User: The target is an ANTAR domain-containing protein from Streptomyces.

Target sequence: MGNTEDFIPRSAAEVGGGGTSELERLERENAQLRQAMVSRPVIDQARGMIMALGSCGPGEAWEVLREVSQSSNIKLRLVAVHLVATATGHRPPEVIRRALARSLHVRKLGKE

Starting nanobody, numbered sequentially along its chain: EVQLVESGGGLVQAGGSLRLSCVASGISISGGILAWYRQPPGNERDWVATIDGDSTYYADSVKGRFTVSRDNAKNTLYLQMNSLEPEDTATYYCWDEDEDIWGQGTLVTVSS

The predicted pose of the binder on its target:
Amino acid sequence: MGNTEDFIPRSAAEVGGGGTSELERLERENAQLRQAMVSRPVIDQARGMIMALGSCGPGEAWEVLREVSQSSNIKLRLVAVHLVATATGHRPPEVIRRALARSLHVRKLGKE
Amino acid sequence: EVQLVESGGGLVQAGGSLRLSCVASGISISGGILAWYRQPPGNERDWVATIDGDSTYYADSVKGRFTVSRDNAKNTLYLQMNSLEPEDTATYYCWDEDEDIWGQGTLVTVSS
Repeated sequence: MGNTEDFIPRSAAEVGGGGTSELERLERENAQLRQAMVSRPVIDQARGMIMALGSCGPGEAWEVLREVSQSSNIKLRLVAVHLVATATGHRPPEVIRRALARSLHVRKLGKE
Repeated sequence: EVQLVESGGGLVQAGGSLRLSCVASGISISGGILAWYRQPPGNERDWVATIDGDSTYYADSVKGRFTVSRDNAKNTLYLQMNSLEPEDTATYYCWDEDEDIWGQGTLVTVSS
């Protein structure tokens, strides 16, 4: 748990005993993402978030999710995991954030 | 060669039922994300239903009337359509997320 060793890959005891707060944060985030990958129904949760962000219905939210997956070249379930994890402070990859913003923007203009 | 082949379409009266099949070859659909879409005559393709593992999601227009399911032993995706309405008239397509492929479609015509 101590922070005396900057990102040095020392023994597991040093990492477990108090490695850097950045290392602990990354390990916690990785564990949360792995748990969300096995959780169901993550796609339905992601659709709910997209419905709120884009003021759209569940069918449109499905298409936004699919568009983000295709334009980011990241599998649909993993995109959903990243989006749901934002509720606990996760920051999605830039490619996902840009694809989502683009998809919502285009659809908002199409409504008008 | 990877293929999806839909079948089971036909002419049915309003209130009737049909079961569509989508047989996959060259890939396994077990555990994957697959979806049904439909394209009404002269209109854009619309999302109908998705299956992801054991989780299912439906467009509002079909919820409660349609059921998507999968038979891993037959490598086949199904769409059970009940209480059919004339608005359900369309060519129905299955889509596999992993390979990003579509079947050639099966026509469903619902007469009033």

Advisor: Every structure here is a computed model, and every verdict on binding is a prediction drawn from it, not a measurement.

User: What does W95D do to the nanobody?

Advisor: Trp95, in CDR3, lies against the target's Trp62 and Arg66. The substitution is predicted to be severely damaging, and the mutant has no reliable binding pose. Aspartate probably removes a broad packing surface and leaves a charge where it is hard to solvate.

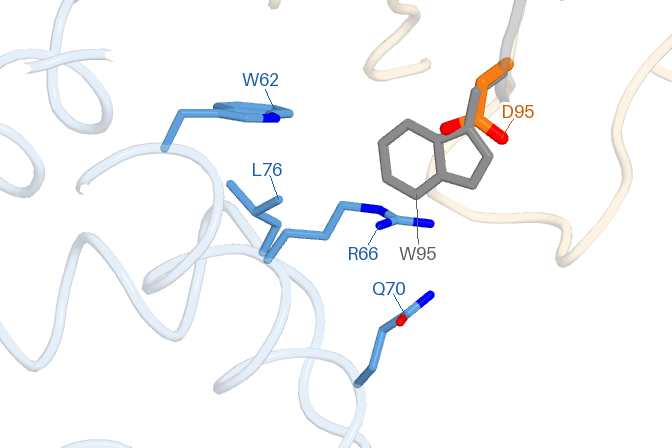
W95D overlaid on the parent pose, with the old side chain gray, the new one orange, and target residues Trp62, Arg66, Gln70 and Leu76 blue. Only one of the repeated predictions is pictured each time, with dashes for its possible hydrogen bonds; the text follows the consensus of the predictions, so the two can differ.

User: What about T50R?

Advisor: Thr50, in CDR2, touches the target's Trp62. Predicted affinity is far lower than for the parent sequence. No convincing complex emerges, perhaps because a long, charged arginine cannot fit where the small threonine sits.

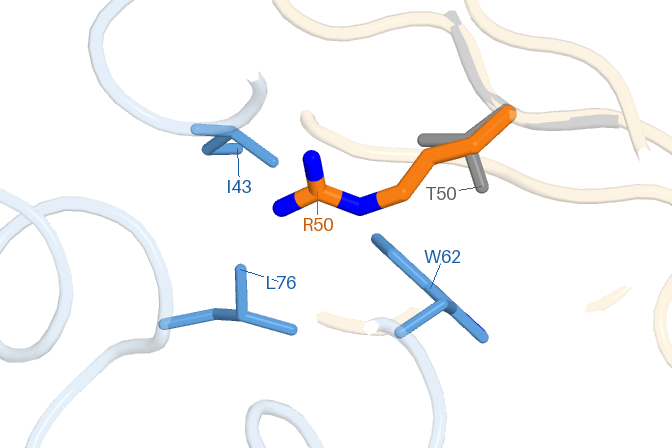
T50R overlaid on the parent pose, beside target residues Ile43, Trp62 and Leu76.

User: How does E97P fare?

Advisor: Glu97, in CDR3, rests against the target's Leu76 and hydrogen bonds to its backbone. Proline is predicted to be highly damaging, leaving the nanobody's placement uncertain. It cannot reproduce glutamate's side-chain hydrogen bonding, and its ring may also distort the loop.

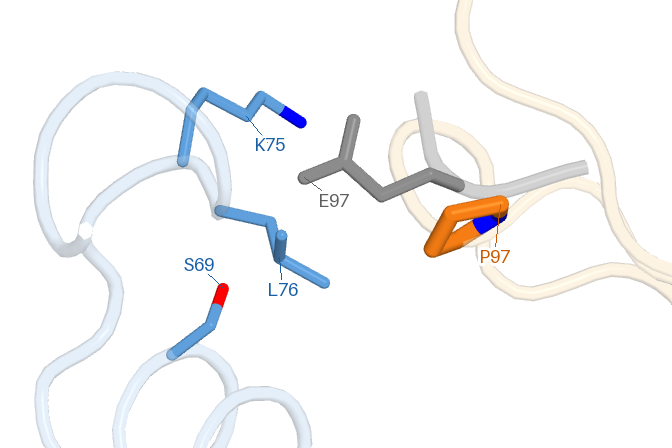
E97P overlaid on the parent pose, near target residues Ser69, Lys75 and Leu76.

User: And I33W?

Advisor: Ile33, in CDR1, meets the target's hydrophobic Ile43 and Leu76. This mutant has much lower predicted affinity and no dependable pose. The likely difficulty is size: tryptophan is also hydrophobic, but needs far more room than isoleucine.

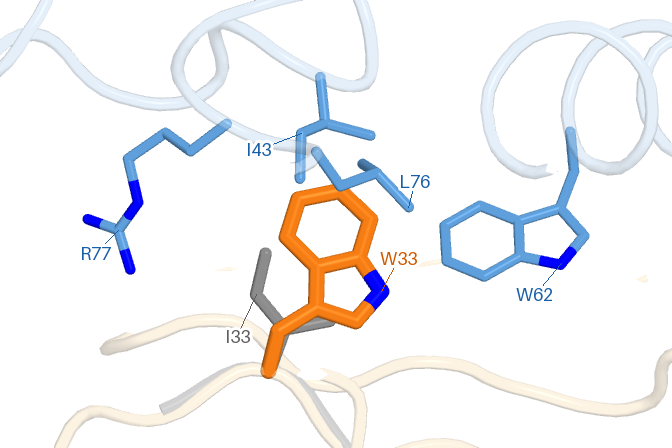
I33W overlaid on the parent pose, among target residues Ile43, Trp62, Leu76 and Arg77.

User: What happens with W95Y?

Advisor: This replaces the CDR3 tryptophan that contacts the target's Trp62 and Arg66. It is predicted to be very damaging, and the binding mode becomes unclear. Since tyrosine and aspartate both fare badly, the position seems to need tryptophan's larger double ring, beyond aromatic character alone.

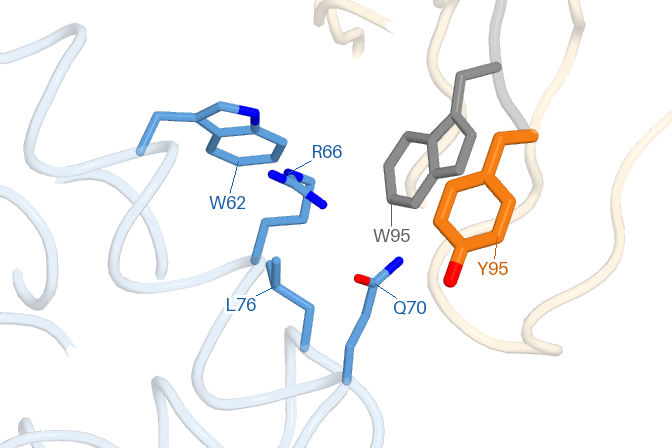
W95Y with target residues Trp62, Arg66, Gln70 and Leu76.

User: What is the prediction for Y57V?

Advisor: Tyr57, in CDR2, covers the target's Pro41, Ile43 and Asp44. With valine, predicted affinity is much lower. Val57 reaches only Asp44. Elsewhere, the nanobody's Tyr37 gains packing against target Trp62, while its Trp102 loses contact with target Arg66. Valine appears too short to span the patch that the ring covers.

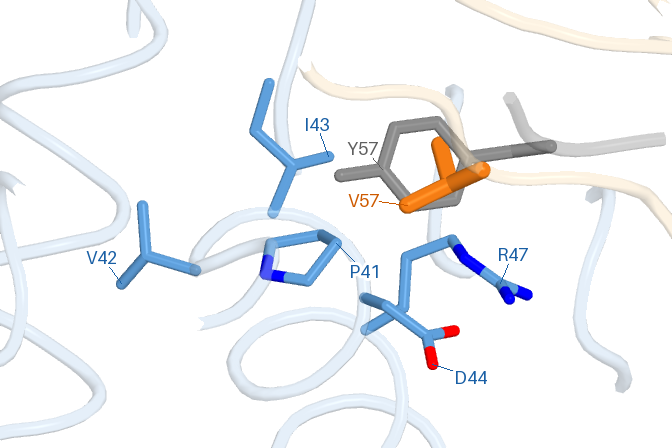
Y57V with target residues Pro41, Ile43, Asp44 and Arg47.

User: How about D54L?

Advisor: Asp54, in CDR2, makes no consistent contact with the target. The substitution is predicted to be damaging, though less so than the previous ones. Leucine makes no lasting contact either, so the contacts do not explain the result. An exposed hydrophobic side chain may suit this loop poorly.

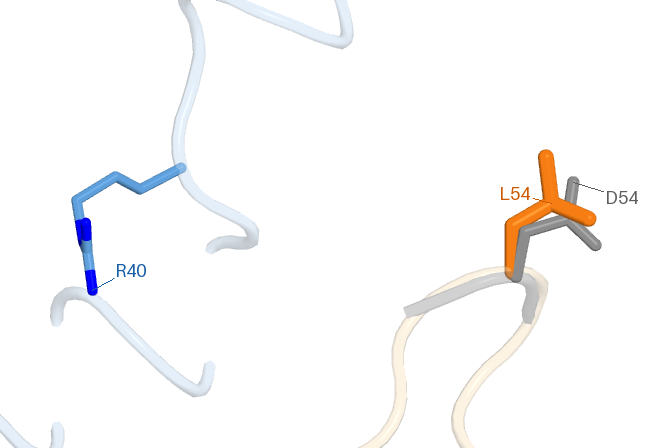
D54L with target residue Arg40.

User: What does I33Y do?

Advisor: In the parent sequence, Ile33 of CDR1 nestles against the target's Ile43 and Leu76. Predicted affinity is far lower with tyrosine, and the complex cannot be modelled with confidence. As with tryptophan, a rigid aromatic ring probably crowds a space suited to a smaller aliphatic side chain.

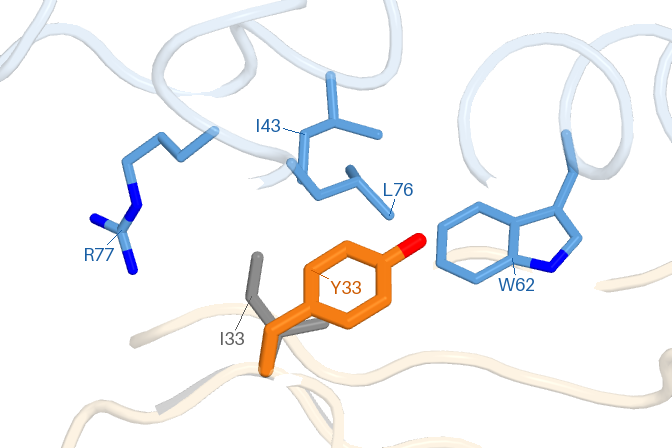
I33Y overlaid on the parent pose, with target residues Ile43, Trp62, Leu76 and Arg77.

User: And Y57F?

Advisor: The CDR2 residue Tyr57 lies across the target's Pro41, Ile43 and Asp44. Phenylalanine is predicted to be advantageous, and this mutant becomes the parent sequence. Phe57 keeps those contacts and adds the target's Arg47. Dropping the hydroxyl may let the ring settle more closely without having to strip water from a polar group.

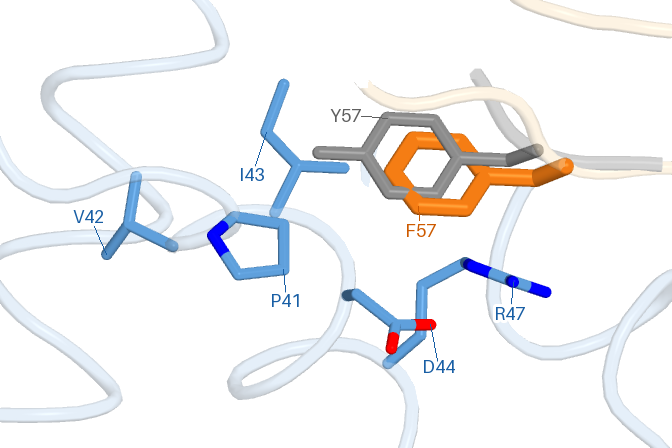
Y57F with target residues Pro41, Ile43, Asp44 and Arg47.

User: What comes of E97Y?

Advisor: Glu97 ties CDR3 to the target's Leu76 through packing and a hydrogen bond to its backbone. The substitution is predicted to be strongly damaging, with no trustworthy pose. Together with the proline result, this suggests that glutamate's flexible reach and hydrogen-bond-accepting carboxylate both matter here.

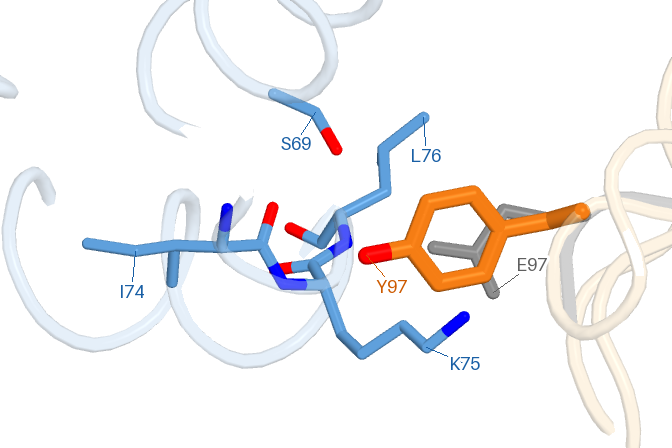
E97Y overlaid on the parent pose, near target residues Ser69, Ile74, Lys75 and Leu76.

User: How does D52N compare with the parent sequence?

Advisor: Asp52, in CDR2, touches the target's Ile43 and forms a salt bridge with its Arg77. The mutant's predicted affinity is much lower. Asn52 still touches Ile43, but offers Arg77 only a hydrogen bond. Arg77 also loses its hydrogen bond to the nanobody's Gly31 backbone and its packing with the nanobody's Ile33. Because asparagine is nearly the same size, the negative charge is probably what holds this arginine in place.

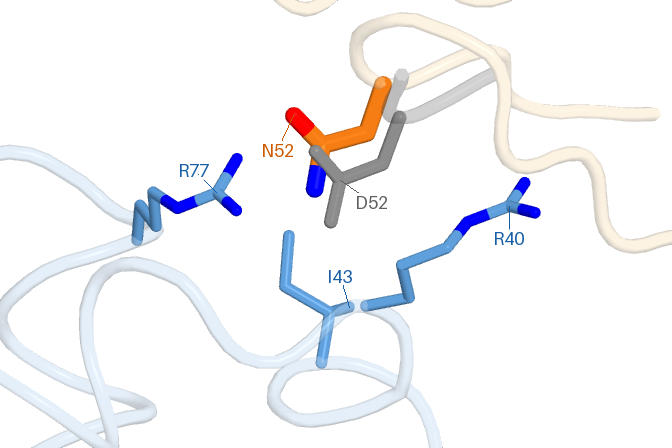
D52N with target residues Arg40, Ile43 and Arg77.

User: What about F57T?

Advisor: Phe57, in CDR2, contacts the target's Pro41, Ile43, Asp44 and Arg47. Threonine is predicted to be severely damaging, and no well-defined complex results. Like valine, it is short and branched, and presumably cannot replace the flat face of a ring.

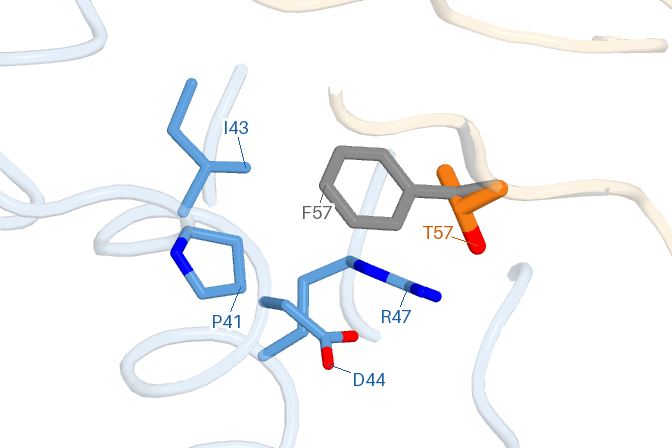
F57T overlaid on the parent pose, with target residues Pro41, Ile43, Asp44 and Arg47.

User: What happens with S55Y?

Advisor: Ser55, in CDR2, sits against the target's Pro41. Predicted affinity is higher, so S55Y joins Y57F in the parent sequence. Tyr55 touches both Pro41 and Asp44 of the target, while the nanobody's Phe57 now lies against target Ile43, Arg47 and Trp62. The two rings probably cover this surface more fully than one can.

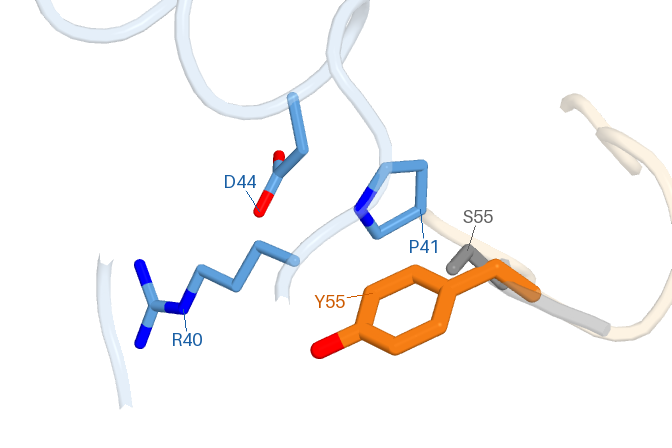
S55Y with target residues Arg40, Pro41 and Asp44.

User: And A35M?

Advisor: Ala35, in CDR1, only grazes the target's Trp62. Methionine is predicted to be highly damaging, and the nanobody finds no convincing placement. Light contact need not mean spare room: the longer side chain may collide with Trp62 or with the nanobody residues around it.

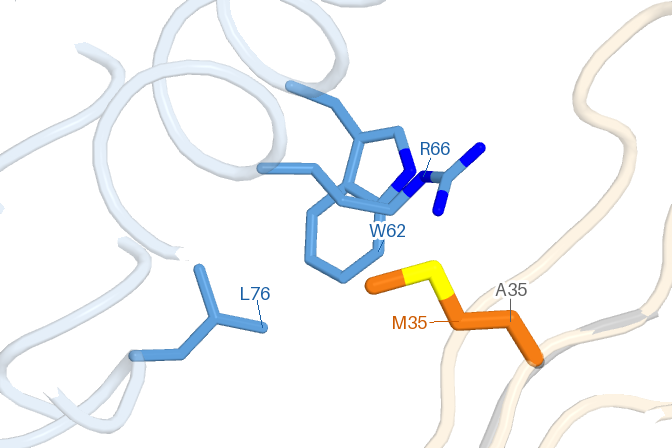
A35M overlaid on the parent pose, beside target residues Trp62, Arg66 and Leu76.

User: What does I33Y do in the current parent sequence?

Advisor: Here Ile33 of CDR1 touches the target's Ile43, Leu76 and Arg77. Predicted affinity is again far lower, with no reliable pose. The CDR2 substitutions apparently open no extra space for a ring at this position.

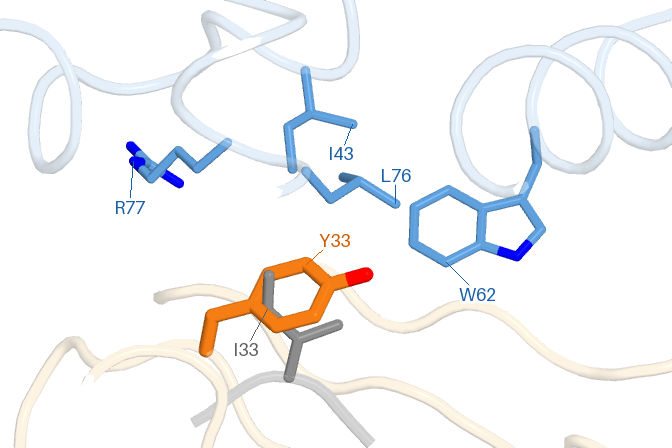
I33Y with target residues Ile43, Trp62, Leu76 and Arg77.

User: And F57T, with Tyr55 present in the nanobody?

Advisor: In this background, Phe57 leans on the target's Ile43, Arg47 and Trp62. The substitution is still predicted to be very damaging. Thr57 retains only Arg47, and the nanobody's Gly31 loses its backbone hydrogen bond to target Arg77. The neighboring tyrosine seems unable to compensate for the missing ring.

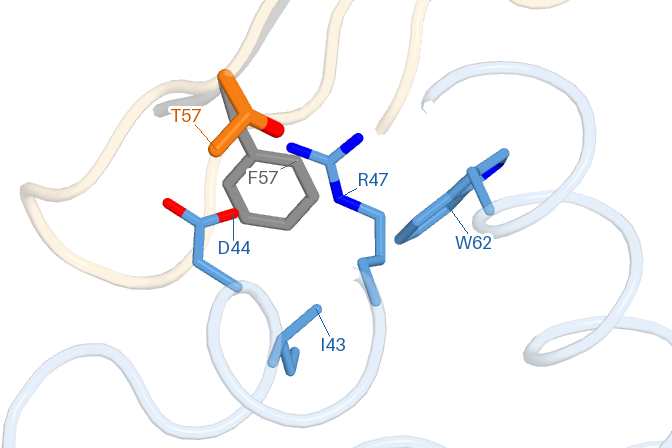
F57T with target residues Ile43, Asp44, Arg47 and Trp62.

User: How does D54G fare?

Advisor: Asp54, in CDR2, still has no persistent partner on the target. Glycine is predicted to be tolerated, with essentially no change, and the parent sequence keeps aspartate. Gly54 gains no stable contact. The charge therefore looks dispensable, and the earlier penalty may reflect leucine itself, which suits exposed turns less well than aspartate or glycine.

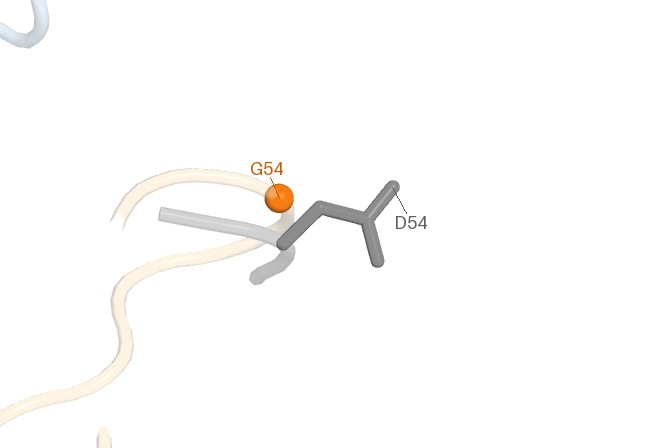
D54G, with no target residue near enough to be drawn.

User: What about F57W?

Advisor: Phe57 links CDR2 to the target's Ile43, Arg47 and Trp62. With tryptophan, predicted affinity is lower, though the drop is smaller than with threonine. Trp57 keeps Ile43 and Arg47 but loses Trp62, and the hydrogen bond from the nanobody's Gly31 backbone to target Arg77 disappears. The larger ring may nudge the nanobody out of its close fit.

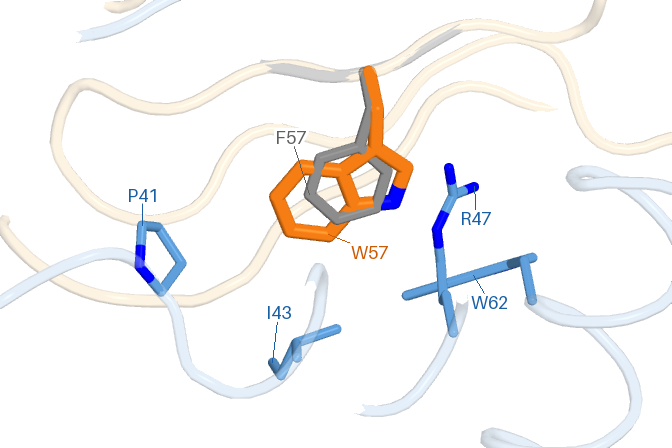
F57W, with the parent nanobody overlaid on the mutant's pose, near target residues Pro41, Ile43, Arg47 and Trp62.

User: Which design is best overall, and what does this target want from a binder?

Advisor: The best is S55Y+Y57F. Its predicted affinity is higher than the starting nanobody's, and its interface is modelled with moderate confidence.

Final sequence: EVQLVESGGGLVQAGGSLRLSCVASGISISGGILAWYRQPPGNERDWVATIDGDYTFYADSVKGRFTVSRDNAKNTLYLQMNSLEPEDTATYYCWDEDEDIWGQGTLVTVSS

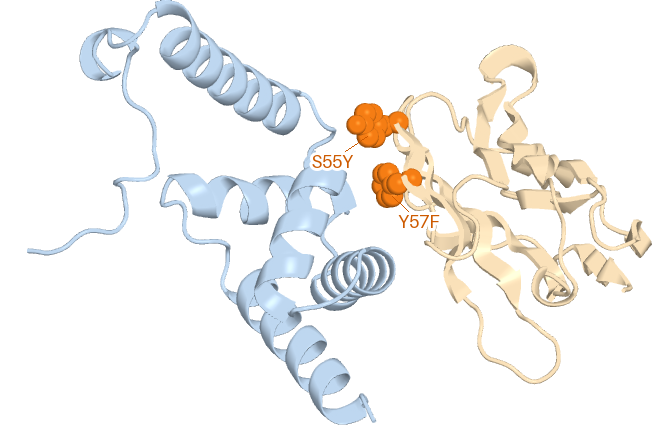
The final complex, with the target pale blue, the nanobody pale orange and the S55Y+Y57F side chains as orange spheres.

The predictions favor a snug fit around the target's Ile43, Trp62 and Leu76. On the nanobody, that means a large tryptophan at 95, an aliphatic isoleucine at 33, and the small Ala35 and Thr50. In CDR2, they favor phenylalanine at 57 and tyrosine at 55, the latter covering the target's Pro41 and Asp44.

They also favor two acidic nanobody residues: Asp52, paired with target Arg77, and Glu97, bonded to the backbone of target Leu76. In the model, the nanobody's Asp98 and Asp100 engage target Lys75 and Gln70, respectively, and its framework residues Tyr37, Trp47 and Trp102 line the target helix bearing Trp62 and Arg66, although no mutant tests their importance.

The predictions argue against adding bulk at nanobody positions 33, 35 or 50, shrinking Trp95, removing the carboxylate at 52 or 97, and placing a short side chain or tryptophan at 57. Even position 54, with no steady target contact, is selective: it accepts glycine but disfavors leucine.